The target is the regulatory protein RecX, from a marine sediment metagenome. Its binding site is a mostly helical surface where exposed aromatic and aliphatic side chains are bordered by charged and polar ones. An 89-residue minibinder covers it with its third and fourth helices and the loop between them. All structures and outcomes here are computed, so each verdict reflects a predicted interface and not a measured affinity.

Target sequence: MTEFTVQWAAPKEASITRSDILNAYKRRMIDRAEASKLLEDMGEEYFHREFMLTAVDYKKGLEITEAKISGIRNLYKRRVYDINKTRDELLKLDLPAEEVDVLMEQWYFEIAAEVPKRWTTARTLGFIKDELITKERGIAELTALGYDPEHIGIYIKSIE

Starting binder sequence: SEEEFFERLKEFLDDIGFDEDEFDDLVDNASLELILVGGEKYVDYLEDMFDSGELDLEKNPEAFRVVMRMIEALLERLLEFFSGRRRRQ

Computed backbone of the complex, before any changes:
């Protein structure tokens, strides 16, 4: 018996909180009848139990809907969905076409504000030196990185 | 706006003789954004009122009926959006 006291501080199996019950119900680990019974055993009155479980249903609905929209947004922003596919997926959510257009416009501007991944200065110069890209293409890439023409000219000279 | 929608929902809770047809029209015409944001504010408001003791559903069965009816209608409307189905009134 005394050797088992070393593990005494770990177990929580005898103590269930209201929050634990509601979270288990939200994740469908227990059904509504089980959740209501556990809440009743904690002393919650019938109307309060029904309210809490119904509010959980609503909050779960919010999470699912937001996750679906966020998933469509992420696939569009990562170029997995093109514009037409993205619109089709939003329309499946029975959104009015006007709301779909607003979301699509918002996401278009979010993408336009993103900084595209670019080759580093060193990589770009190496690609020019190794003739993997033209000098003209390399100048365009260095310009996109923010270098002025004088600096680019010096960089190009440095690899000749 | 989401705030106006939230305030309208609160008005239905305070009204004597809850008008189900007027409420259903409000919800059926609400955009997804109104349901997501305004509806969530309303449920959070109800949770706060219960936790503060300002709302006692056991002592007010009519308030319980109205609250449950409103949350269930908001949930059904929300599910119509993500299931692609429309509820007809």
């Amino acid at each position: 018996m005394t050797e088992f006291t070393v593990q005494w501080a770990a177990p929580k199996e005898a103590s269930i909180t209201r929050s634990d019950i509601l979270n288990a119900y939200k994740r469908r680990m227990i059904d509504r009848a089980e959740a209501s019974k556990l809440l009743e055993d904690m002393g919650e009155e019938y109307f309060h139990r029904e309210f809490m479980l119904t509010a959980v249903d609503y909050k779960k609905g919010l999470e699912i809907t937001e996750a679906k929209i966020s998933g469509i947004r992420n696939l569009y922003k990562r170029r997995v969905y093109d514009i037409n596919k993205t619109r089709d997926e939003l329309l499946k959510l029975d959104l009015p076409a006007e709301e779909v257009d607003v979301l699509m416009e918002q996401w278009y501007f979010e993408i336009a504000a993103e900084v595209p991944k670019r080759w580093t200065t060193a990589r770009t110069l190496g690609f020019i030196k190794d003739e993997l890209i033209t000098k003209e293409r390399g100048i365009a890439e260095l310009t996109a990185l923010g270098y002025d023409p004088e600096h680019i000219g010096i960089y190009i000279k440095s690899i000749e | 706006s989401e705030e106006e929608f939230f305030e309208r929902l609160k008005e239905f809770l305070d009204d004597i003789g809850f008008d189900e047809d007027e409420f259903d029209d409000l919800v059926d015409n609400a955009s997804l954004e109104l349901i997501l944001v305004g509806g969530e504010k309303y449920v959070d408001y109800l949770e706060d009122m219960f936790d503060s003791g300002e709302l006692d559903l056991e002592k007010n069965p009519e308030a319980f009926r109205v609250v449950m009816r409103m949350i269930e209608a908001l949930l059904e409307r929300l599910l119509e959006f993500f299931s692609g189905r429309r509820r007809r009134q």

Along the site, the target presents F47 and F51 at one end, Y58, K59 and L62 in the middle, and T65, E66 and a loop containing D94 and L95 at the other. Each mutant is compared with the parent sequence, meaning the best design so far, and its mutations carry forward only if it improves on that parent.

F64M, in binder helix 4, leaves computed binding about the same. The phenylalanine lies against target F47 and E50, while methionine keeps only F47, and the binder's nearby loop gives up some contact with target F47 and F51. Small gains elsewhere, such as binder I71 reaching target A55, may compensate. A flexible hydrophobic chain seems an adequate substitute for the ring, but the parent keeps F64.

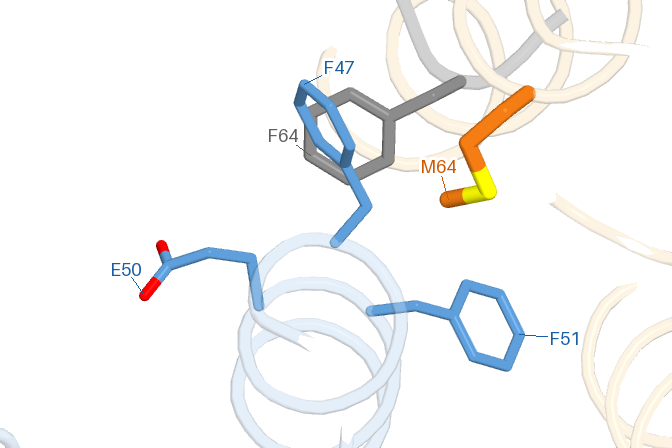
F64M beside target F47, E50 and F51, with the old side chain in gray, the new one in orange and target residues in blue. Only one of the repeated predictions is pictured each time, with dashes for its possible hydrogen bonds; some don't hold up in repeat predictions, and the text doesn't count them.

L78T is predicted to weaken binding. From helix 4, the leucine spans target G61, L62 and T65, and threonine no longer reaches T65. Glycine leaves a shallow hollow on a helix surface, and the shorter, more polar threonine probably covers it less well. New contacts from binder L32 to target E99 and binder F81 to target P96 do not make up the difference.

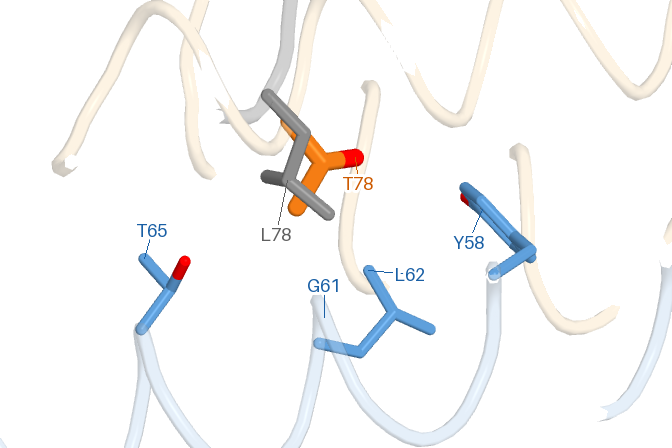
L78T with target Y58, G61, L62 and T65.

With L74Y, computed binding goes down sharply. This helix 4 leucine rests against target Y58, whereas the mutant cannot be placed reliably on the target, so there are no new contacts to read. Pairing aromatic rings can be favorable, but it takes room, and a tyrosine may not fit where the leucine sits.

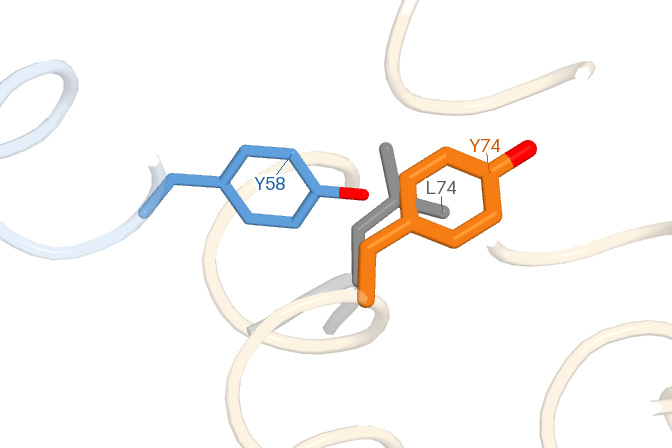
L74Y laid onto the parent's pose, next to target Y58.

The E47R mutant is expected to be a much weaker binder. In helix 3, the glutamate leans on target F51 and forms a salt bridge with target K59. Arginine would put a positive charge near that lysine, turning attraction into repulsion. That is a likely explanation, although no dependable model of the mutant complex is available to confirm it.

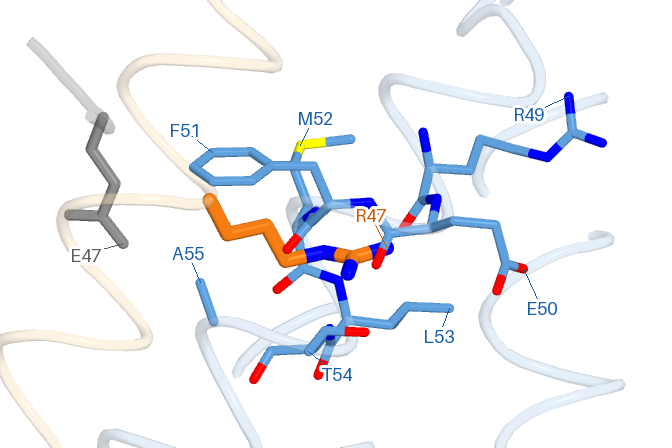
E47R laid onto the parent's pose, with the target stretch from R49 to A55, including F51.

L36I/I71S is predicted to weaken binding greatly. Binder L36, in helix 3, touches target L62 and T65, and binder I71, in helix 4, touches target F51 and T54. After the change, the binding arrangement is uncertain. Serine removes much of a hydrophobic side chain, while isoleucine moves a branch closer to the backbone. The serine looks more disruptive, but the pair does not separate their effects.

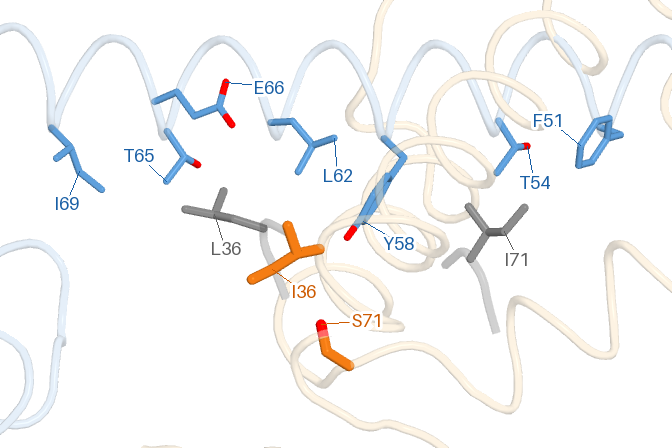
L36I/I71S laid onto the parent's pose, with target residues including F51, T54, L62 and T65.

Computed binding goes down with M68I/F81Y, both in helix 4. The long methionine reaches target E50, F51 and T54, and isoleucine retains only T54. Binder F81 merely grazes target K92, L93 and D94, while tyrosine settles against D94 and L95. The loss around target F51 plausibly outweighs that gain at the edge, though neither mutation is tested alone.

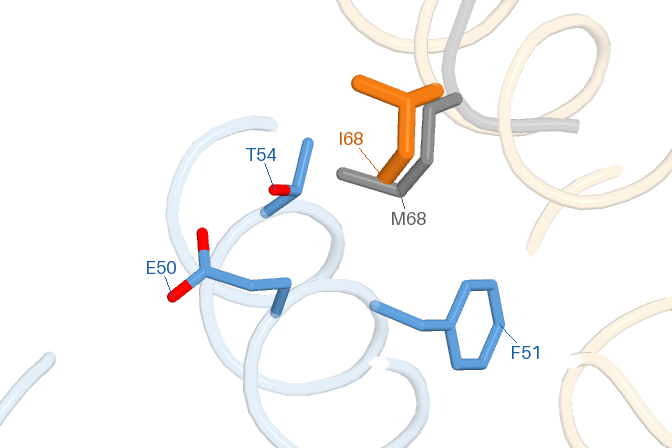
M68I with target E50, F51 and T54.

P61L is expected to make a far weaker binder. The proline sits at the beginning of helix 4, against target F47, and the leucine version has no well-defined position on the target. Since leucine is also hydrophobic, the trouble is probably shape. Proline is compact and restricts the backbone, which may help set the turn from the loop into the helix.

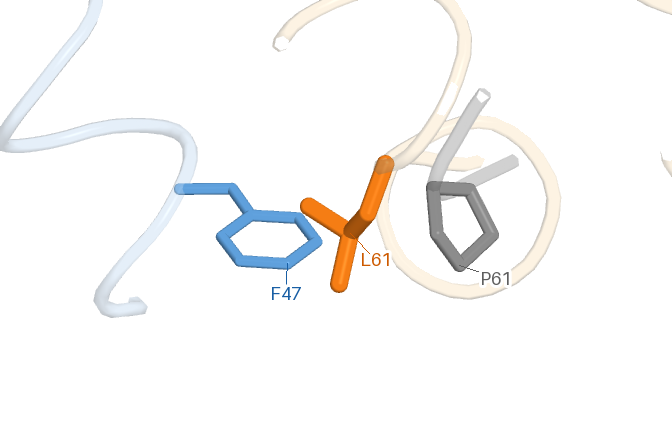
P61L laid onto the parent's pose, beside target F47.

I35L/R86L makes little difference to computed binding. Position 35, in helix 3, hydrogen bonds to target Y58 through the backbone, and that bond survives the exchange for a similarly sized leucine. In the binder's tail, R86 contacts target D94 and forms a salt bridge with it, while L86 finds no lasting partner. This suggests that the peripheral salt bridge contributes little. Neither mutation is kept.

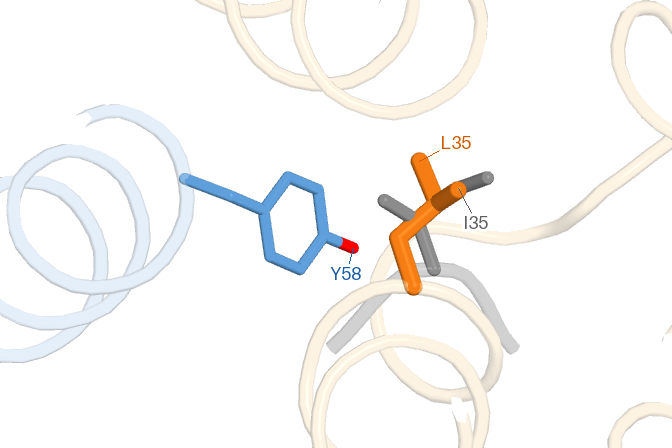
I35L beside target Y58.

L57Q sends computed binding steeply down. From the loop between helices 3 and 4, the leucine nestles against target F47 and F51. Glutamine has comparable bulk, but its amide needs hydrogen bonding partners that these rings supply poorly. The mutant's contacts cannot be assigned with confidence, so the cost of burying a polar group remains an inference.

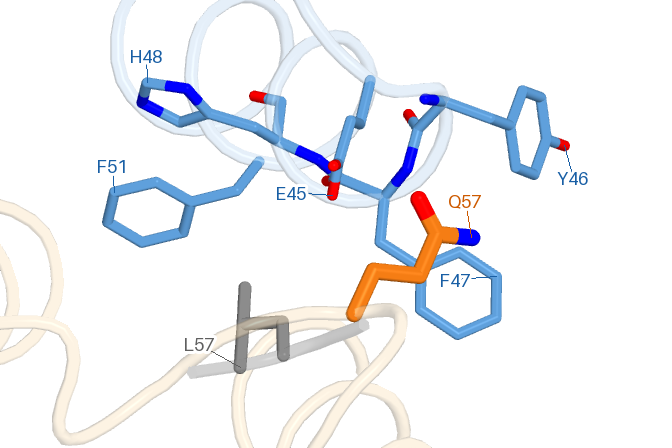
L57Q laid onto the parent's pose, with target E45, Y46, F47, H48 and F51.

L74W is predicted to weaken binding severely. The leucine's contact with target Y58 gives way to a complex too uncertain to interpret, as it does with tyrosine. Tryptophan offers ample hydrophobic surface, so the two results together suggest that this position has room for an aliphatic side chain but not for a large, rigid ring.

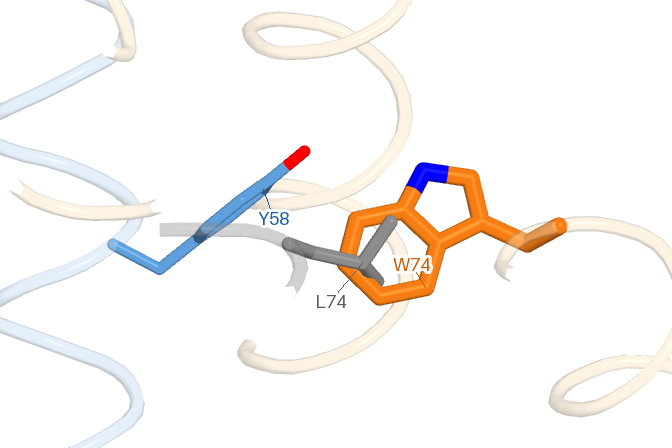
L74W laid onto the parent's pose, next to target Y58.

The L78Y mutant is expected to bind much more weakly. Leucine fits over target G61, L62 and T65, and no trustworthy arrangement emerges with tyrosine. Read alongside L78T, this points to a narrow preference: threonine may be too short, tyrosine too bulky, and both bring a hydroxyl to a spot that leucine covers with hydrocarbon.

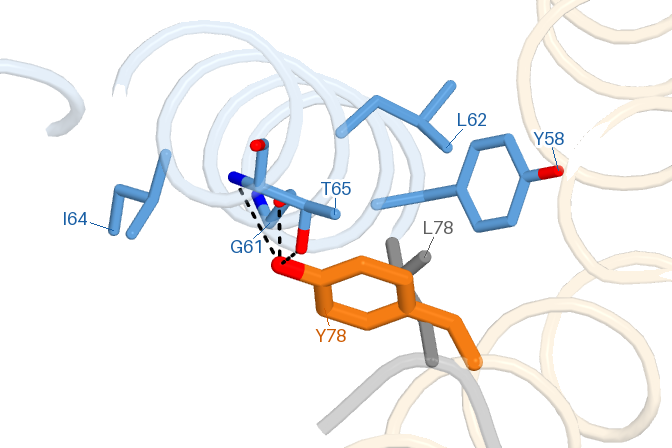
L78Y with target Y58, G61, L62, I64 and T65.

With L74I/L75R, computed binding falls a long way. Both helix 4 leucines touch target Y58, and L75 also lies against target D57. Arginine could in principle pair with that aspartate, but the mutant yields no reliable complex in which to look for such a bridge. Either mutation might disturb the packing around the target tyrosine, and their shares of the loss are unknown.

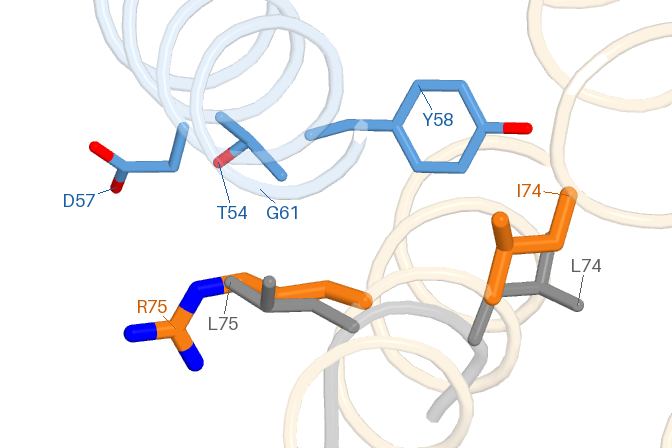
L74I/L75R with target T54, D57, Y58 and G61.

I35Y is predicted to weaken binding by a large margin. The parent's link to target Y58 here is a backbone hydrogen bond, which does not itself explain a side chain preference, and the mutant's placement is unresolved. Because leucine is tolerated in I35L/R86L, the tyrosine's size or polarity may be at fault, perhaps by displacing helix 3.

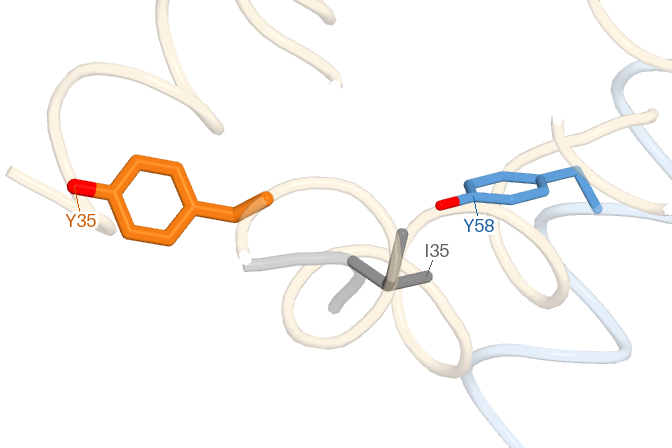
I35Y laid onto the parent's pose, beside target Y58.

D44I/D51T is expected to give a much weaker binder. These helix 3 aspartates form salt bridges, D44 with target K59 and D51 with target R18. Neither replacement is charged, both are beta-branched and less than ideal in a helix, and the mutant finds no convincing fit. Together with E47R, this suggests that acidic residues near target K59 are valuable, although D44 cannot be singled out.

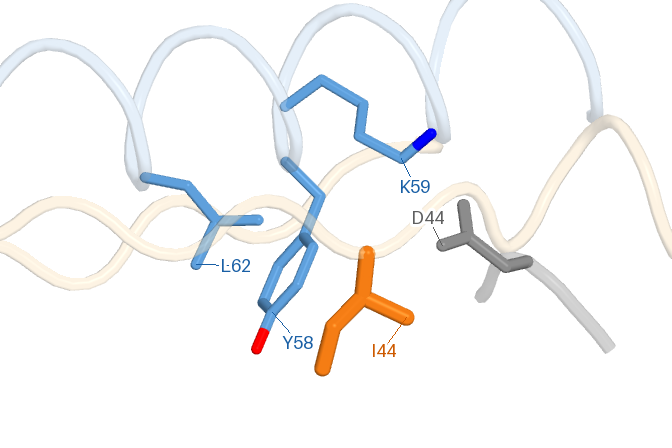
D44I with target Y58, K59 and L62.

E80K leaves computed binding essentially unchanged. This helix 4 glutamate only brushes target D94, and lysine likewise only skims L93 and D94. Elsewhere, binder L36 gains contact with target E66, while binder L32 loses target T65 and binder R86 loses its salt bridge. The position is probably too peripheral for charge reversal to matter much, and the starting design remains the parent sequence.

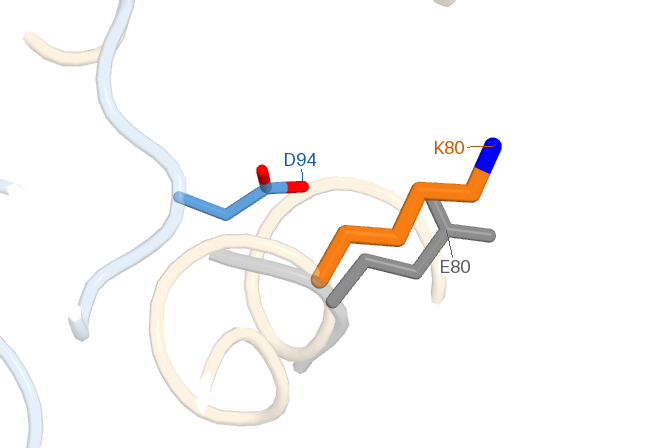
E80K near target D94.

E40K/F82Q is predicted to strengthen binding greatly. In helix 3, E40 touches target L62 but holds its negative charge close to target E66. Lysine keeps the L62 contact, removes that repulsion and gains a backbone hydrogen bond to target Y58. In helix 4, F82 lies against target I64, T65 and K68. Glutamine keeps the contacts with I64 and T65 and the backbone hydrogen bond to K68, and adds hydrogen bonds to target T65 and the backbone of G61.

Both changes make chemical sense, one matching the local charge and the other satisfying polar groups that a phenyl ring can only cover, but the credit belongs to the pair. Around them, binder L36 reaches target E66, binder L78 trades target T65 for Y58, and binder R86 exchanges its salt bridge with target D94 for a backbone hydrogen bond. This mutant becomes the parent sequence.

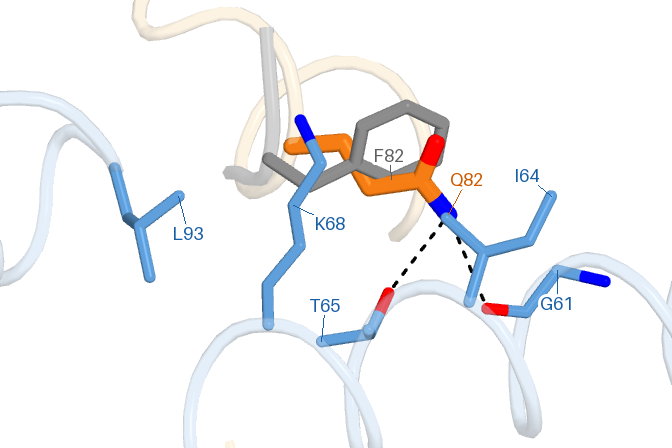
F82Q with target G61, I64, T65, K68 and L93.

With F50V added to that parent, computed binding goes up. The helix 3 phenylalanine contacts only target H48, whereas valine touches both H48 and F51, and binder L78 regains target T65. The smaller side chain may let the helix seat more closely against the target's aromatic patch. The mutation is carried forward.

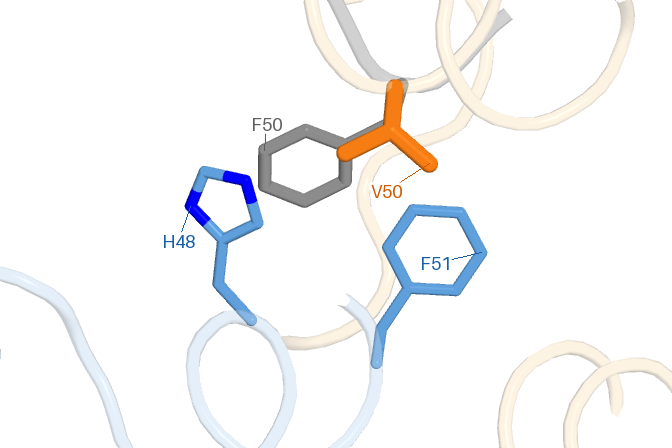
F50V with target H48 and F51.

The best design overall is E40K/F50V/F82Q, which has a confidently predicted interface and is expected to be a much stronger binder than the start.

Final binder sequence: SEEEFFERLKEFLDDIGFDEDEFDDLVDNASLELILVGGKKYVDYLEDMVDSGELDLEKNPEAFRVVMRMIEALLERLLEFQSGRRRRQ

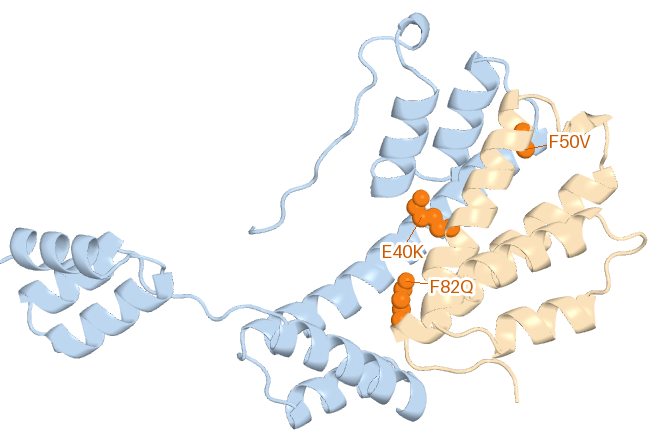
The whole final complex, with the target in pale blue, the binder in pale orange and the E40K, F50V and F82Q side chains as orange spheres.

Against this target, the predictions favor a closely fitted hydrophobic strip with matched polar edges. Target F47 and F51 are best covered by binder L57, P61, M68 and I71, with a compact valine at 50 and either phenylalanine or methionine at 64. The stretch from target Y58 to T65 suits leucines at binder positions 36, 74, 75 and 78, with isoleucine or leucine at 35. At the edges, the favored design keeps acidic D44 and E47 facing target K59, and combines lysine at 40, near target E66, with a glutamine at 82 that hydrogen bonds to target G61 and T65. Charge at binder positions 80 and 86 appears to matter little.

The predictions argue against large aromatic rings at binder positions 35, 74 and 78, polar side chains in the hydrophobic strip, leucine in place of P61, and a positive charge at 47. In these models, a side chain that matches the available space and the neighboring charge does more than one that simply adds hydrophobic bulk.